Side-chain mutations in a minibinder against a head-tail adaptor protein

The target is the head-tail adaptor protein from Phyllobacteriaceae.

Target sequence: MAREPVDPGRLRTQFALQQLSAAPDAHGGFTEVWTHVAFVWGVVEATGPSEPVRAGDAEPVIARTIVLRADPRVQPAMRLIAGTERFIVGTVHDPDMTGRFLECRVETEVPA

Starting binder sequence: SPPIDIPEQELLEFIEFMKEQLRTGGKEAREQVYSILAAYARKNPEQVLKYIEKHKKEFSEKHYKIVMDAYKKIVAQ

The structures and binding effects described here are all computed, and would need experiments to confirm them.

The first mutant changes I to F at position 36, in the binder's second helix, and its complex with the target is predicted to be less stable. In the starting design, I36 rests against the target's H36 and F39. The mutant cannot be placed reliably on the target, so its contacts are unknown, but a rigid phenyl ring may be too bulky for a space that suits isoleucine. The starting design remains the running best.

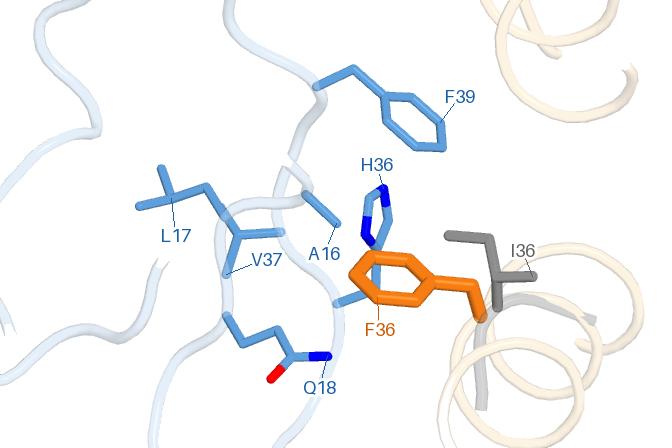
I to F at position 36, laid onto the starting design's pose near target H36 and F39, with the old side chain in gray, the new one in orange and target residues in blue. These views use one predicted model apiece and draw its polar contacts as dashes; the text follows the consensus of the predictions, so the two can differ.

With F to L at position 17, in the binder's first helix, predicted affinity goes down. F17 lies across a patch formed by target Q14, A16, F39 and I81, all on strands. Leucine is also hydrophobic, but it is smaller and lacks a flat face, so it may cover that patch less well. Its modelled placement is too uncertain to check this, and F17 stays.

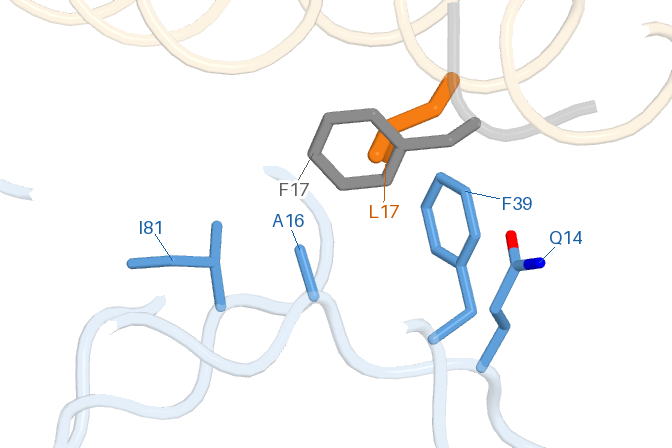
F to L at position 17, with target Q14, A16, F39 and I81.

The prediction for F to M at position 17 places it below the running best. Again, no dependable picture of the complex emerges. Methionine is long and can adapt to many hydrophobic surfaces, but holding a flexible chain still has an entropic cost, which may make it a poor substitute for the ring.

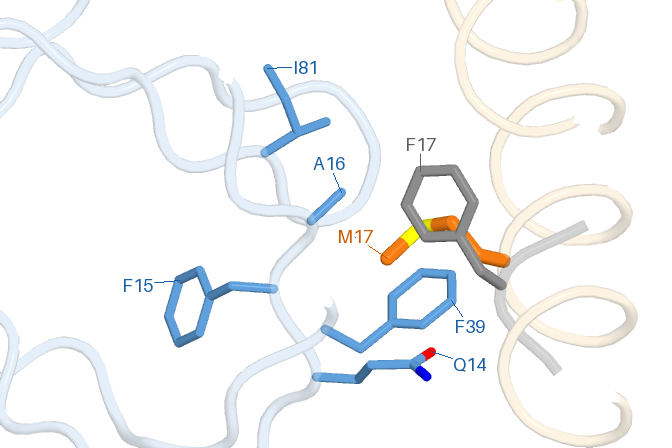
F to M at position 17, with target Q14, F15, A16, F39 and I81.

Introduce F to V at position 17 and what you get is a large decline in predicted binding. The new contacts cannot be established, but valine is shorter than leucine or methionine and probably reaches even less of the patch under F17. Its branching next to the backbone also suits a helix poorly. Phenylalanine is kept.

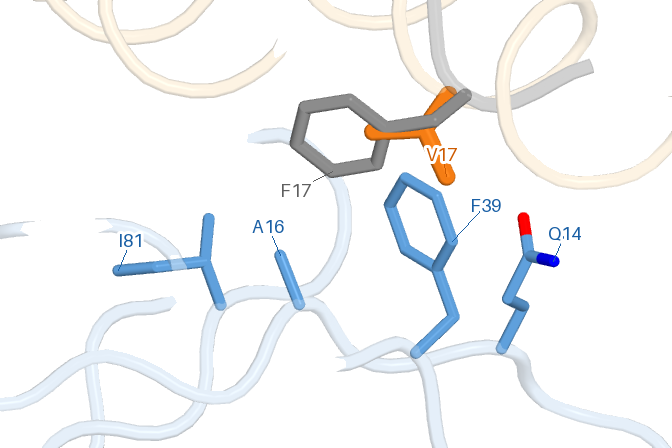
F to V at position 17, with target Q14, A16, F39 and I81.

Changing E to V at position 13, in the first helix, is probably neutral for binding, according to the prediction. E13 makes a backbone hydrogen bond with target Q14, touches target F39 and hydrogen-bonds to target W41. Valine loses both bonds and sits against Q14 and F39, so nonpolar contact may make up for the polar contact given away. With nothing gained, the running best keeps E13.

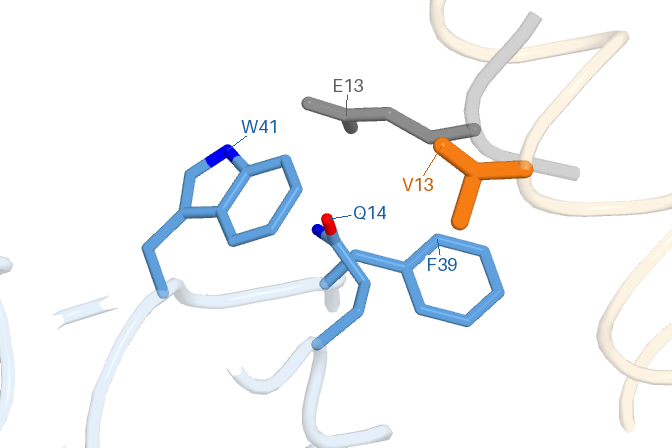
E to V at position 13, with target Q14, F39 and W41.

Following Y to W at position 40, in the second helix, the target is expected to be bound less well than by the running best. Y40 does two jobs, leaning on target H36 and F39 while hydrogen-bonding to that same histidine. Tryptophan is larger and carries its hydrogen-bond donor elsewhere, so it may fit neither role, although its placement is uncertain. The mutation is dropped.

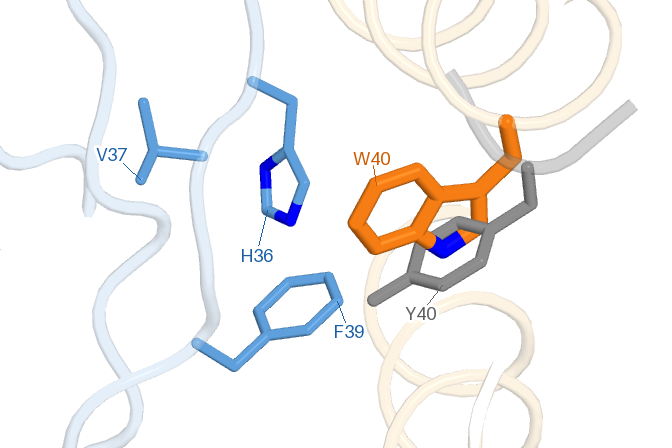
Y to W at position 40, with target H36, V37 and F39.

After E to Q at position 28, in the second helix, the modelled complex is about equally stable. Glutamate only grazes target R86, and so does glutamine. Removing a negative charge near an arginine might seem costly, but these two side chains apparently interact too little for it to matter. The running best is unchanged.

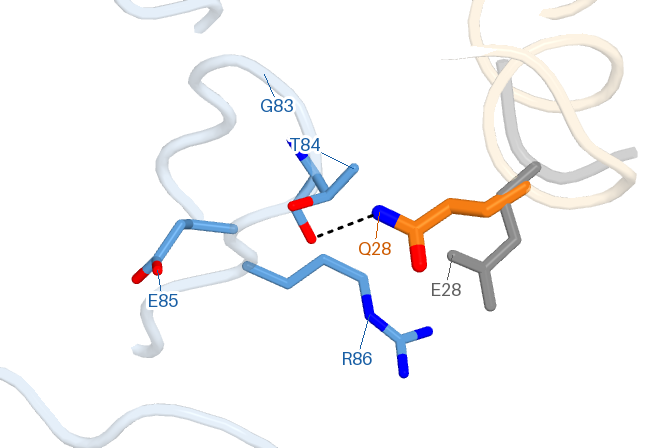
E to Q at position 28, with target G83, T84, E85 and R86.

With E to H at position 28, predicted affinity goes up. Where glutamate hardly met target R86, histidine both hydrogen-bonds to it and lies against it. A neutral imidazole ring can accept a hydrogen bond and offer a flat surface to an arginine, which plausibly accounts for the gain. This mutant becomes the running best, and H28 is carried forward.

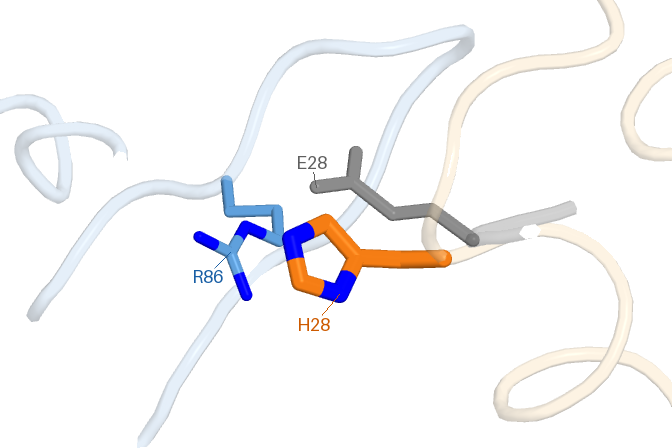
E to H at position 28, with target R86.

The prediction for F to R at position 14, in the first helix, puts it far below the running best. The binder's F14 contacts target F39, whereas the arginine mutant yields no trustworthy arrangement of the two proteins. A likely cause is that a charged group, which needs water or a polar partner, now faces a hydrophobic ring. The mutation is discarded.

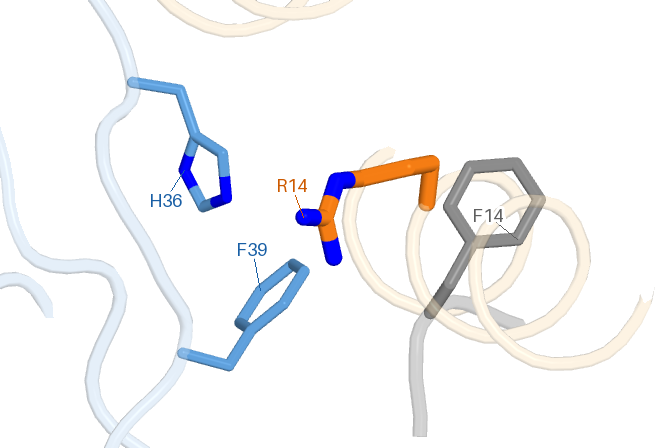
F to R at position 14, with target H36 and F39.

Introduce H to D at position 28 and there is no real shift in predicted binding. The histidine's hydrogen bond and packing with target R86 give way to a salt bridge with the same residue. Taken with the glancing contacts of glutamate and glutamine, this suggests that engaging R86 directly matters more than the charge of the side chain that does it. H28 stays.

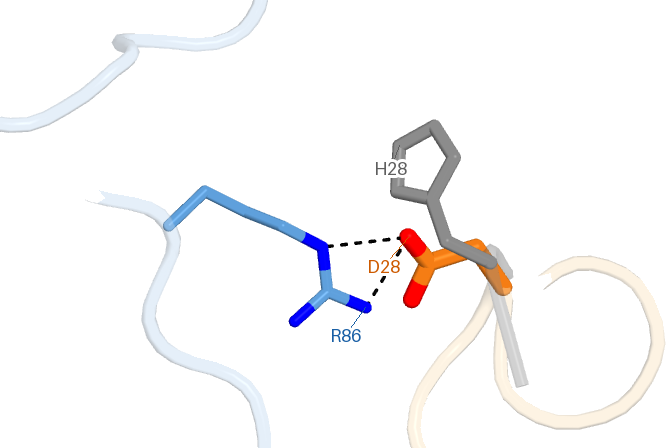
H to D at position 28, with target R86.

The mutant with Q to Y at position 21, in the first helix, is predicted to be a worse binder. Q21 hydrogen-bonds to the backbone of G83, in a target loop. Tyrosine instead presses against target A82 and G83, and the binder's H28 loses its packing with target R86. The new surface contact apparently does not repay these losses, so Q21 is retained.

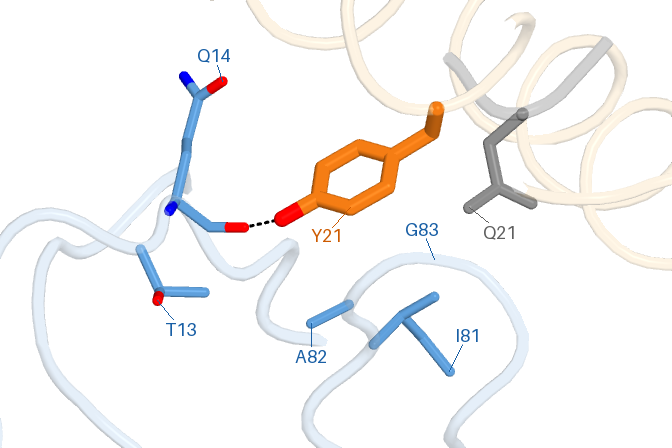
Q to Y at position 21, with target I81, A82 and G83.

Following F to L at position 14, the target is expected to be bound far better than by the running best. Leucine touches target F39, just as phenylalanine did. Elsewhere, binder T24 gains contact with target G83, while binder F17 loses contact with target I81 and binder Q32 loses its hydrogen bond to target Q18. These changes do not explain so large a gain. Given the result with arginine, one reading is that the site needs a nonpolar side chain and accommodates a smaller one more easily. L14 joins H28 in the running best.

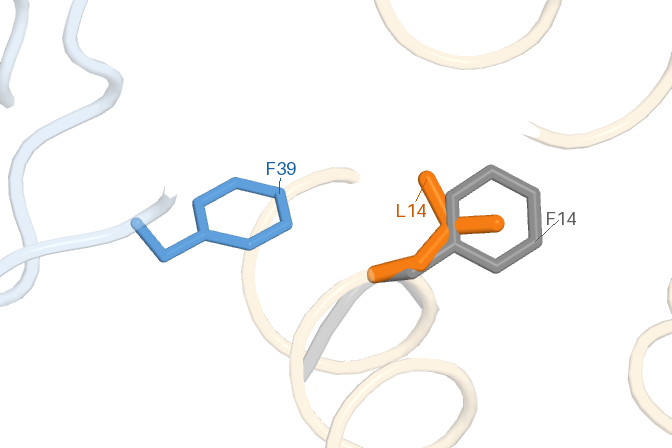
F to L at position 14, with target F39.

After E to S at position 13, the complex is predicted to be far less stable. In the running best, E13 lies against target F39 and W41 and has its backbone hydrogen bond with target Q14. Serine bonds to Q14 and touches F39, but no longer reaches W41. Binder F17 also loses its packing and backbone hydrogen bond with Q14, and binder T24 leaves target G83, although F17 regains target I81 and binder Q32 again bonds to target Q18. Since valine was tolerated, albeit in an earlier design, serine probably lacks the necessary bulk. E13 is kept.

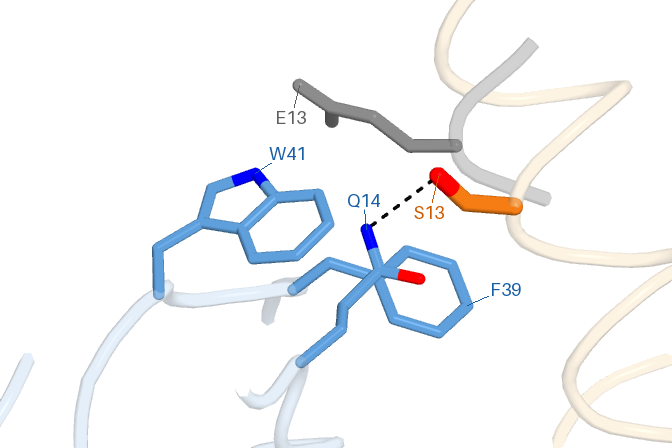
E to S at position 13, with target Q14, F39 and W41.

With Y to Q at position 40, predicted affinity falls sharply. Glutamine can form hydrogen bonds, but it has no ring to lay against target H36 and F39, and the mutant has no reliably modelled binding position. As tryptophan also fell short, the site seems to favor tyrosine's particular combination of ring size and polar tip. Y40 remains.

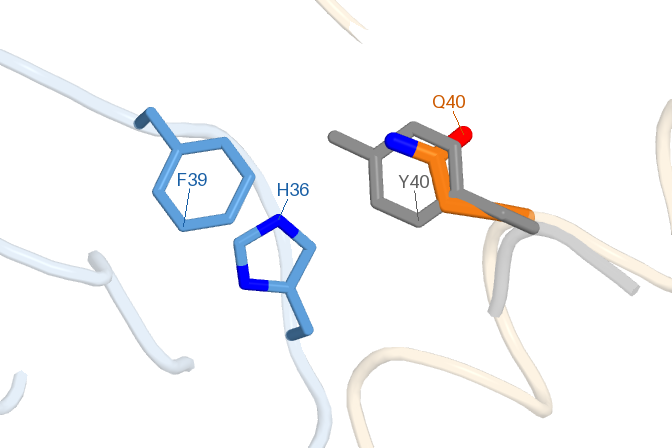
Y to Q at position 40, with target H36 and F39.

The prediction for S to I at position 35, in the second helix, places it above the running best. Serine only brushes target Q18, while isoleucine settles against target W34 and T35. Binder F17 gains contact with target F15 and I81, and binder Q32 recovers its hydrogen bond to Q18. In exchange, F17 loses its backbone hydrogen bond with target Q14, and binder T24 parts from target G83. The benefit probably comes from a larger hydrophobic side chain covering surface that serine left unused. I35 is carried forward with L14 and H28.

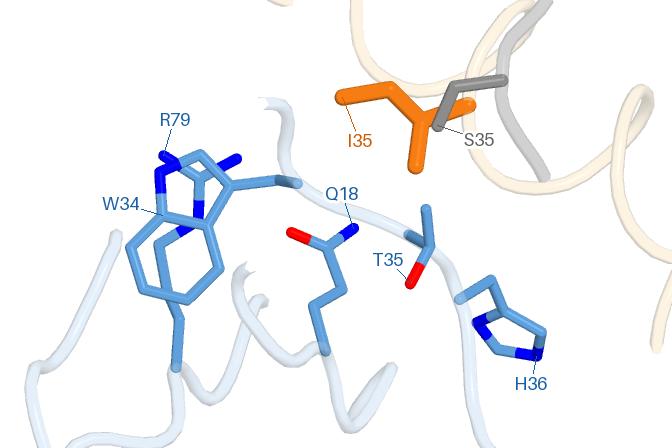
S to I at position 35, with target Q18, W34 and T35.

Introduce F to Q at position 17 and predicted binding declines. Glutamine hydrogen-bonds to target Q14 and still touches both it and target F39, but gives up the ring's contacts with target F15, A16 and I81. Binder E13 loses its backbone bond with Q14 and its contact with target W41, while binder I35 picks up target Q18. As with the other replacements here, the likely shortcoming is poorer coverage of a broad, largely nonpolar patch. F17 stays.

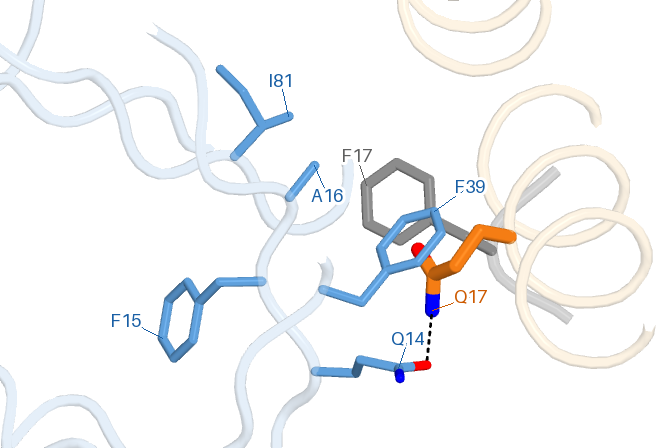
F to Q at position 17, with target Q14, F15, A16, F39 and I81.

Changing Q to N at position 32, in the second helix, is computed to be roughly neutral. The shorter amide keeps the contact with target I81 but switches its hydrogen bond from target Q18 to target R86, and binder E31 gains a salt bridge with that arginine. One set of polar contacts seems to stand in for another, and the running best keeps Q32.

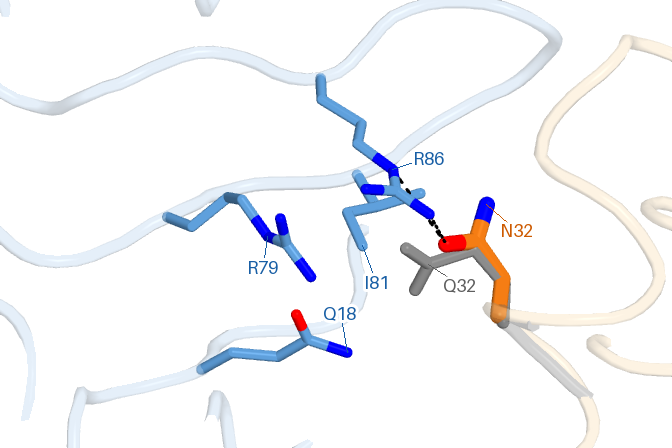
Q to N at position 32, with target Q18, R79, I81 and R86.

The best design overall carries F to L at position 14, E to H at position 28 and S to I at position 35. It is predicted to bind far better than the starting design, and its interface is modelled with confidence.

Final binder sequence: SPPIDIPEQELLELIEFMKEQLRTGGKHAREQVYIILAAYARKNPEQVLKYIEKHKKEFSEKHYKIVMDAYKKIVAQ

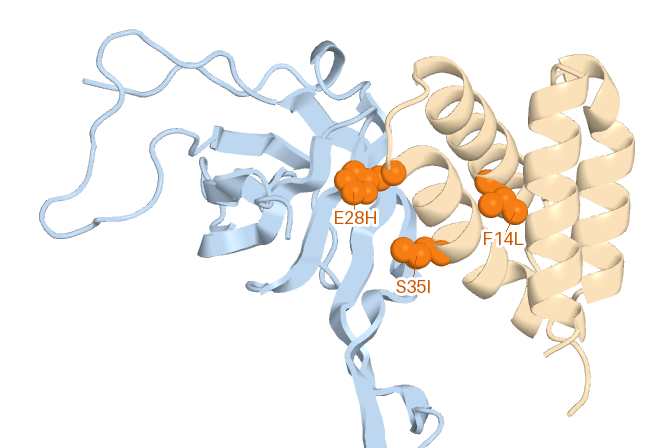
The whole final complex, with the target in pale blue, the binder in pale orange and the side chains that differ from the start as orange spheres.

The predictions favor a binder whose two helices cover the target's strands around F39 with closely fitted, mostly nonpolar side chains. On the first helix, that means phenylalanine at position 17 to span the patch from target Q14 to I81, leucine at position 14, and enough bulk at position 13, which glutamate supplies. On the second, it means isoleucine at position 35 against target W34 and T35, with isoleucine at position 36 and tyrosine at position 40 against target H36 and F39.

Around this core, the predictions favor polar side chains that reach a partner: glutamine at position 21 for the backbone of target G83, histidine or aspartate at position 28 for target R86, and either glutamine or asparagine at position 32. They disfavor arginine at position 14, serine at position 13, and giving up the ring at position 17 or 40. They also warn against adding size for its own sake, since tyrosine at position 21, phenylalanine at position 14 or 36, and tryptophan at position 40 all fare worse than the smaller residues of the final design.